# Interface mutations in a nanobody designed against CcmA

The target is the bacterial cell shape determination protein CcmA. The binding site spans several short strand segments and adjoining loops, a surface rich in acidic residues with a few lysines among them.

Target sequence: MAHTVIGAELTIEGEVSSEDAVVIRGMLRGKLTSKEAISVEQGGKVEADVEGASLTVCGVLTGNVKVEDRVDLKTGSKVVGNVKASRFTIADGAQFKGSVDMDVEG

Starting nanobody: QLQLVESGGGLVQAGGSLRLSCTASGSALRMGWFRQGPGKEREFVASIGRLLGRTYYVDSVKGRFTISRDNAKNTLYLQMNSLKSEDTAVYYCAANKRGSYKNFDHWGKGTRVTVSS

Predicted complex (target, then binder):
Amino acid sequence: MAHTVIGAELTIEGEVSSEDAVVIRGMLRGKLTSKEAISVEQGGKVEADVEGASLTVCGVLTGNVKVEDRVDLKTGSKVVGNVKASRFTIADGAQFKGSVDMDVEG
Amino acid sequence: QLQLVESGGGLVQAGGSLRLSCTASGSALRMGWFRQGPGKEREFVASIGRLLGRTYYVDSVKGRFTISRDNAKNTLYLQMNSLKSEDTAVYYCAANKRGSYKNFDHWGKGTRVTVSS
């Protein structure tokens, strides 16, 4: 599986769009769109609106999140913003402030 | 196992319109259409997500084809306008449960579309 890595010492300000999975180890401000999974690793910091297939956060994210599948907040993560997803999981020791809009099948 | 049944194929004159339907036996996060023309590889046509409604199209159909879905009925549609002979193909419904744009793992048997001059 191909993926794009924004490395730990890199800071990007702008709009990043990828057809593949994206791994954030550094700093991104602006907008992030992927057609696949997005992962914010420990040490990564995202101040952006984020759209993708799924999102896992170990680092820090501020912004609005829209994903088709799961948002998974891991231990130690800090997320501020509004989330739209089919599933939302928050581990013990993760911090979240905002709203969650989840898909409910009737 | 998720099952997909396409319908709506047929013979149509160039410049005409046709609407394809695909009924799924259950829910899928992303559904789409692929097609395989004579002597060609299967190619992506369009897809749409359940939650966000985000649509993607191959360039050759943008502005002419519209993908939509009715989540309550687990039904996917493809409205095909301004049809060209190059659109002649077997159209396949596809789905995945993970929302992935390109990793489809459930397929229908296809419905044939023939565009005549």

All structures and binding effects are computed estimates, and none has been tested experimentally. Numbering is sequential along each chain and follows no antibody scheme. Mutations always refer to the binder, and each trial is compared with the current lead, initially the starting nanobody.

## CDR2 and its neighbors

Trial 1, L52N, is predicted to be strongly deleterious. In the starting design, L52 lies against target E51, K66, V67, E68 and K84, and its backbone hydrogen-bonds to E68. The variant cannot be placed reliably, suggesting that a short polar amide is a poor substitute for hydrocarbon packing here.

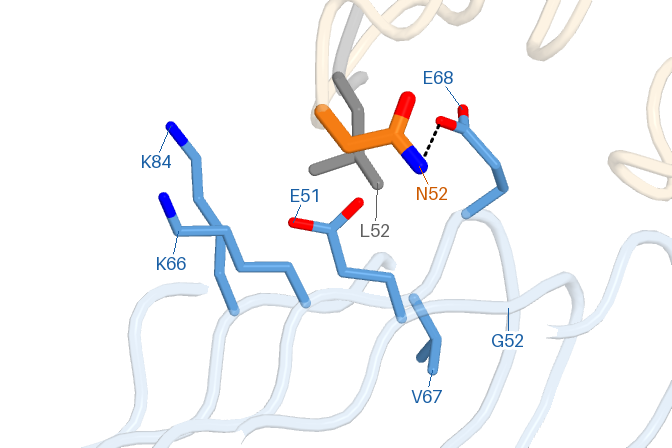
L52N is shown with target E51, K66, V67, E68 and K84, with the old side chain gray, the new one orange and target residues blue. Dashes in these pictures mark polar contacts in a single prediction; some don't hold up in repeat predictions, and the text doesn't count them.

In trial 2, G49N/N103R comes out behind in the prediction. Binder N49 rests on target E68, which glycine only grazes, and binder L51 also gains packing there. Position 103, in CDR3, makes no lasting target contact with either side chain. These contacts do not explain the decline.

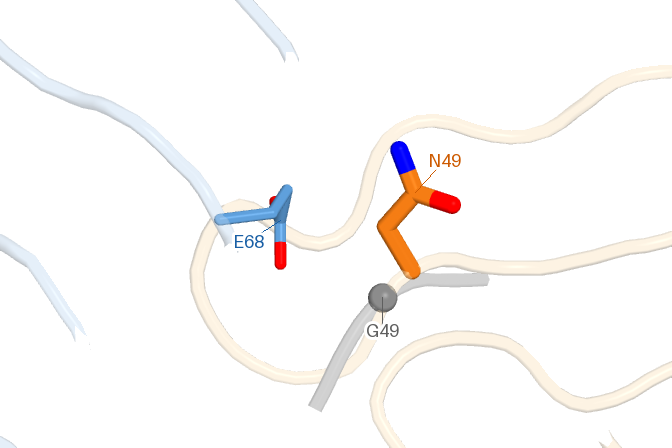
G49N is shown beside target E68.

Trial 3, R54Y/R98Y, scores below the current lead. Binder position 54 exchanges a salt bridge with target E51 for a hydrogen bond and packing, while position 98 still only brushes target D69. Losing the charge pair is a plausible cost, although neither mutation is tested alone.

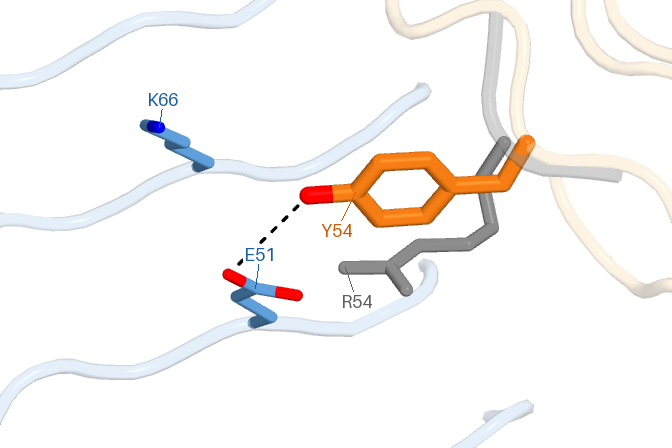
R54Y is shown with target E51 and K66.

L51H, in trial 4, is predicted to weaken binding. Histidine retains leucine's packing on target K84, A85 and D103, but binder residues 50, 51 and 52 all lose their backbone hydrogen bonds to target E68. A new salt bridge from binder R30 to E68 and a hydrogen bond from binder K102 to the target E19 backbone apparently fail to compensate.

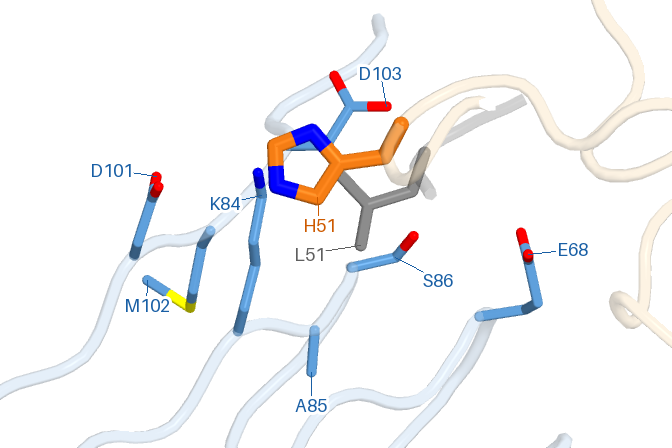
L51H is shown with target E68, K84, A85 and D103.

Trial 5, L51A/R98Y, is predicted to be deleterious. Binder A51 keeps the backbone bond to target E68 and lies against E68 and D103, but no longer reaches target K84 or A85. Binder Y98 stays peripheral, so the shorter side chain at 51 may be the liability.

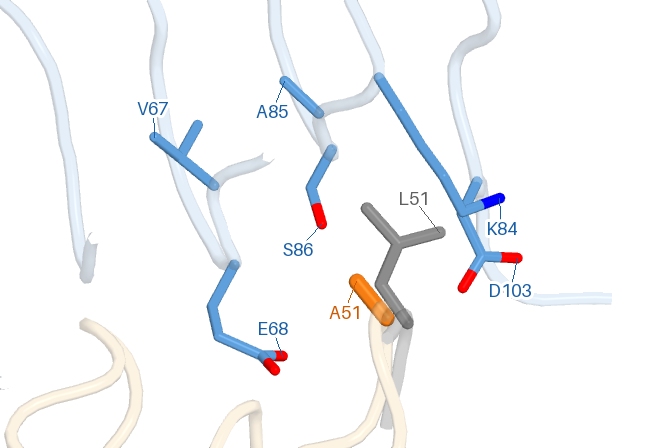
L51A is shown with target E68, K84, A85 and D103.

In trial 6, L52I/Y101Q comes out ahead in the prediction and becomes the current lead. Isoleucine gives up target E51 but retains K66, V67, E68 and K84, while binder G53 gains a backbone bond to E68. In CDR3, Q101 preserves tyrosine's packing on target K35 and adds a backbone bond to target E36, which binder K102 now also contacts. The added hydrogen bonds may seat both loops better, though neither mutation can be credited separately.

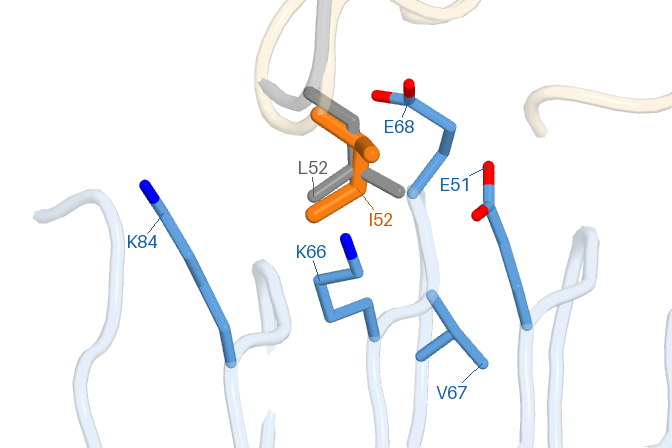
L52I is shown with target E51, K66, V67, E68 and K84.

Trial 7, R50N/G53N, scores far below the current lead. Binder position 50 keeps its backbone bond to target E68 but loses salt bridges to target D103 and E105. The backbone bonds from binder 53 to target E68 and from binder Q101 to target E36 also disappear. Lost charge pairing and a turn less comfortable without glycine could both contribute.

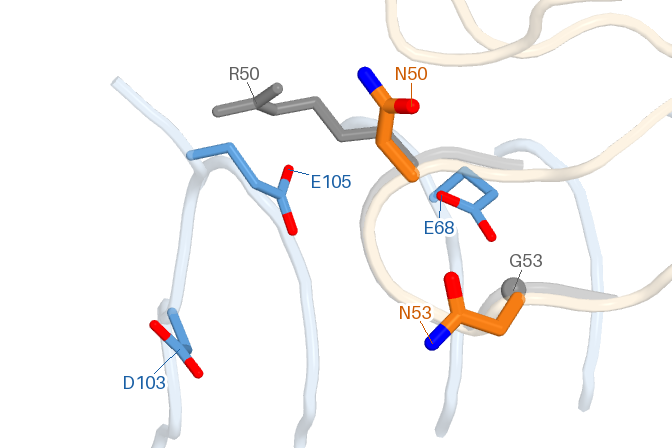
R50N/G53N is shown with target E68, D103 and E105.

I52L/R98G, in trial 8, is predicted to be damaging. Leucine regains target E51, but binder G53 loses its backbone bond to target E68. Glycine removes the salt bridge that binder R98 makes with target D69 in this lead. Either loss could matter.

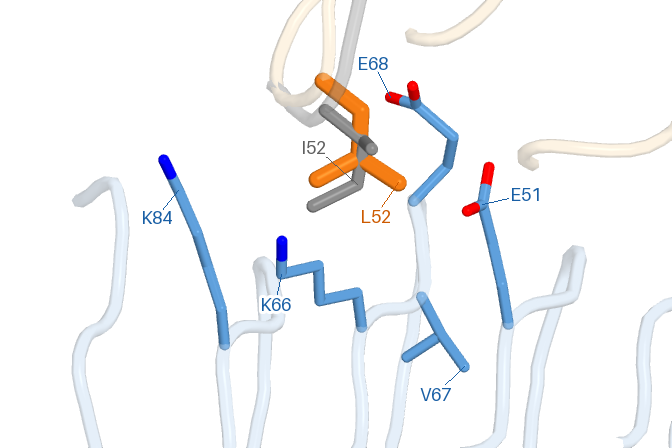
I52L is shown with target E51, K66, V67, E68 and K84.

Trial 9, G49A/R50Q, is predicted to weaken binding greatly. Alanine settles against target E68, while glutamine loses arginine's backbone bond to E68 and its salt bridges to target D103 and E105. Binder I52 leaves target K84, and binder G53 and Q101 lose backbone bonds. As in trial 7, a large decline accompanies the loss of R50, but a second mutation clouds the cause.

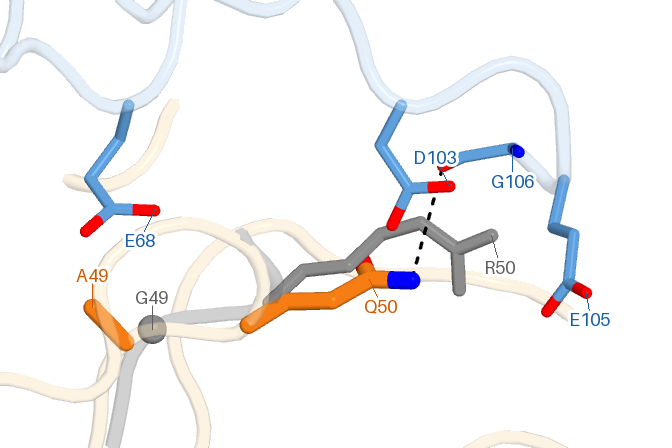
G49A/R50Q is shown with target E68, D103, E105 and G106.

## The base of CDR3 and the CDR1 edge

Trial 10, F104Y, is predicted to be beneficial and is carried forward. Neither aromatic residue at this CDR3 position contacts the target consistently, so the interface offers no direct explanation. The added hydroxyl might influence the loop's own conformation.

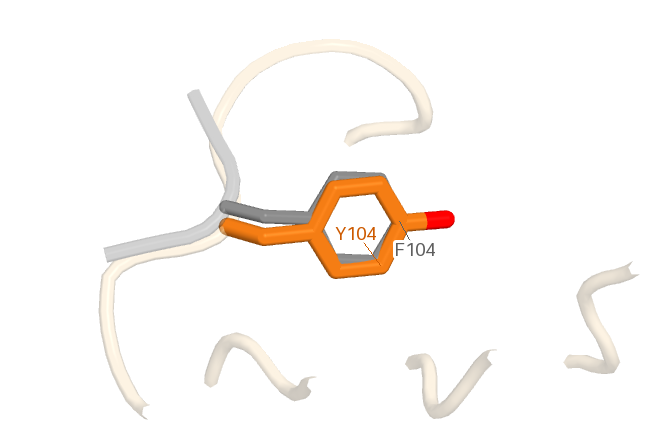
F104Y is shown with no target residue close enough to be drawn.

In trial 11, L29H comes out far behind in the prediction. Both side chains at this CDR1 position lie against target D69, leaving the decline unexplained by contacts. A flat, polar ring may fit less well than branched, aliphatic leucine.

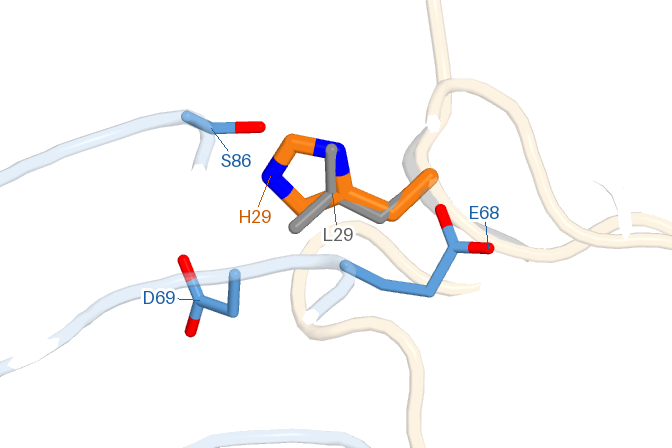
L29H is shown with target E68, D69 and S86.

## The loops around target E68 and E36

Trial 12, I52D/G99N, is predicted to be severely damaging. In the lead, I52 covers target K66, V67, E68 and K84, while binder G99 skims target K35, A53 and E68. The variant has no dependable bound arrangement. Aspartate may sacrifice packing and repel E68, echoing the polar replacement in trial 1, and asparagine may also crowd CDR3.

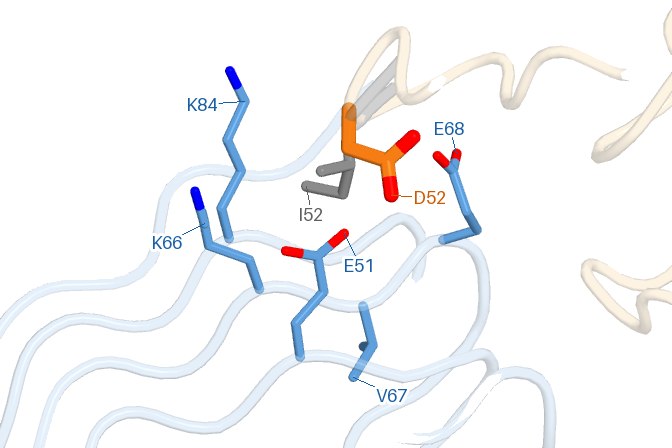
I52D is laid onto the earlier design's pose, with target E51, K66, V67, E68 and K84.

G49Y/I52L, in trial 13, scores far below the current lead. Again the model gives no reliable placement. Earlier designs dock with leucine at 52, which suggests, without isolating the cause, that tyrosine is too bulky for the space beside target E68 that binder G49 occupies.

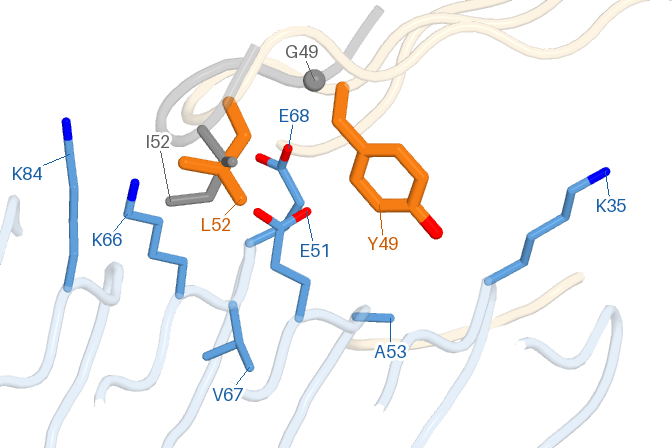
G49Y/I52L is shown with target K35, E51, K66, E68 and K84.

Trial 14, L51K/S100T, is predicted to strengthen binding and becomes the current lead. Lysine keeps the backbone bond to target E68 and the packing on K84 and A85. It trades contact with target D103 for packing on E68, D101 and M102, and forms a salt bridge with target D101. Its long hydrocarbon stem and charged tip appear well matched to this patch.

In CDR3, T100 replaces serine's hydrogen bond to target E36 with packing on E36 and A53. Target E68 also gains a salt bridge from binder R30 and a backbone bond from binder R54. The benefit cannot be divided between the two mutations.

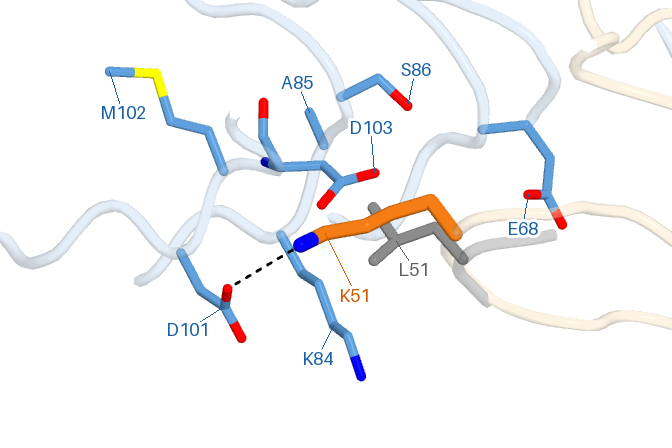
L51K is shown with target E68, K84, A85, D101, M102 and D103.

In trial 15, R30Q is predicted to be strongly deleterious. Neutral glutamine loses the salt bridge to target E68 and scarcely reaches it. Binder R54 also loses its backbone bond to E68, although it no longer sits near the like-charged target K66. This single mutation points to the value of a positive CDR1 side chain facing E68.

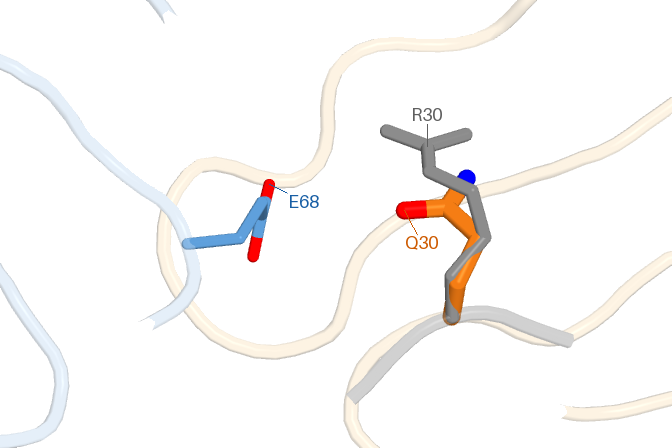
R30Q is shown beside target E68.

Trial 16, I52M/Q101D, comes out far behind in the prediction. Methionine loses target K84, and binder G53 and R54 lose their backbone bonds to target E68. The new aspartate still touches target K35 but lacks glutamine's backbone bonds to K35 and E36. Greater flexibility at 52 and a negative charge near E36 are both plausible causes.

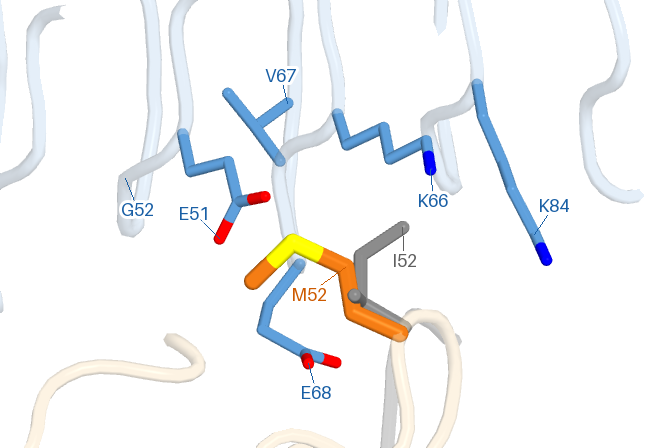
I52M is shown with target E51, K66, V67, E68 and K84.

L29F, in trial 17, is predicted to weaken binding sharply. Phenylalanine keeps contact with target D69 and adds S86, so the contacts alone do not account for the result. Together with L29H, it suggests that rings fit this position poorly.

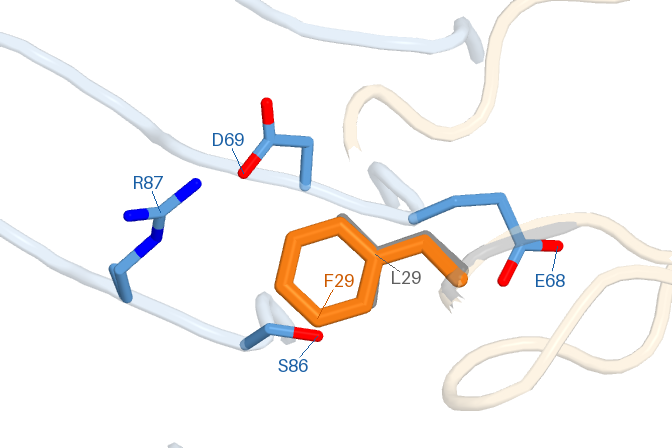
L29F is shown with target E68, D69, S86 and R87.

## The assembled interface

The best design is the lead from trial 14, carrying L51K/L52I/S100T/Y101Q/F104Y. It scores far above the starting nanobody in the prediction, and its interface is modeled with confidence.

Final nanobody: QLQLVESGGGLVQAGGSLRLSCTASGSALRMGWFRQGPGKEREFVASIGRKIGRTYYVDSVKGRFTISRDNAKNTLYLQMNSLKSEDTAVYYCAANKRGTQKNYDHWGKGTRVTVSS

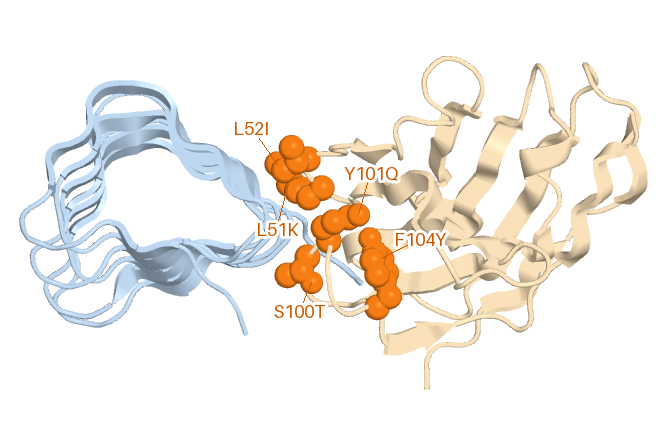
The final complex is shown with the target pale blue, the binder pale orange and side chains that differ from the start as orange spheres.

The predictions favor a binder that surrounds target E68 with backbone hydrogen bonds from CDR2 residues 50 to 54 and a salt bridge from R30. Long, positive side chains meet the other acids: binder R50 pairs with target D103, K51 with target D101, R54 with target E51 and K102 with target D20. Branched aliphatic residues supply packing, with binder I52 across target K66, V67, E68 and K84, and binder L29 against target D69. In CDR3, the favored design places T100 and Q101 along target K35 and E36, although each arrives with a partner mutation, and Y104 helps without steady contact.

The predictions disfavor rings at binder position 29, loss of the charge at 30, histidine at 51 and short polar residues at 52. Paired mutations argue more tentatively against enlarging the glycines at 49, 53 and 99, removing the arginines at 50, 54 and 98, shortening the side chain at 51, or placing methionine at 52 or an acid at 101.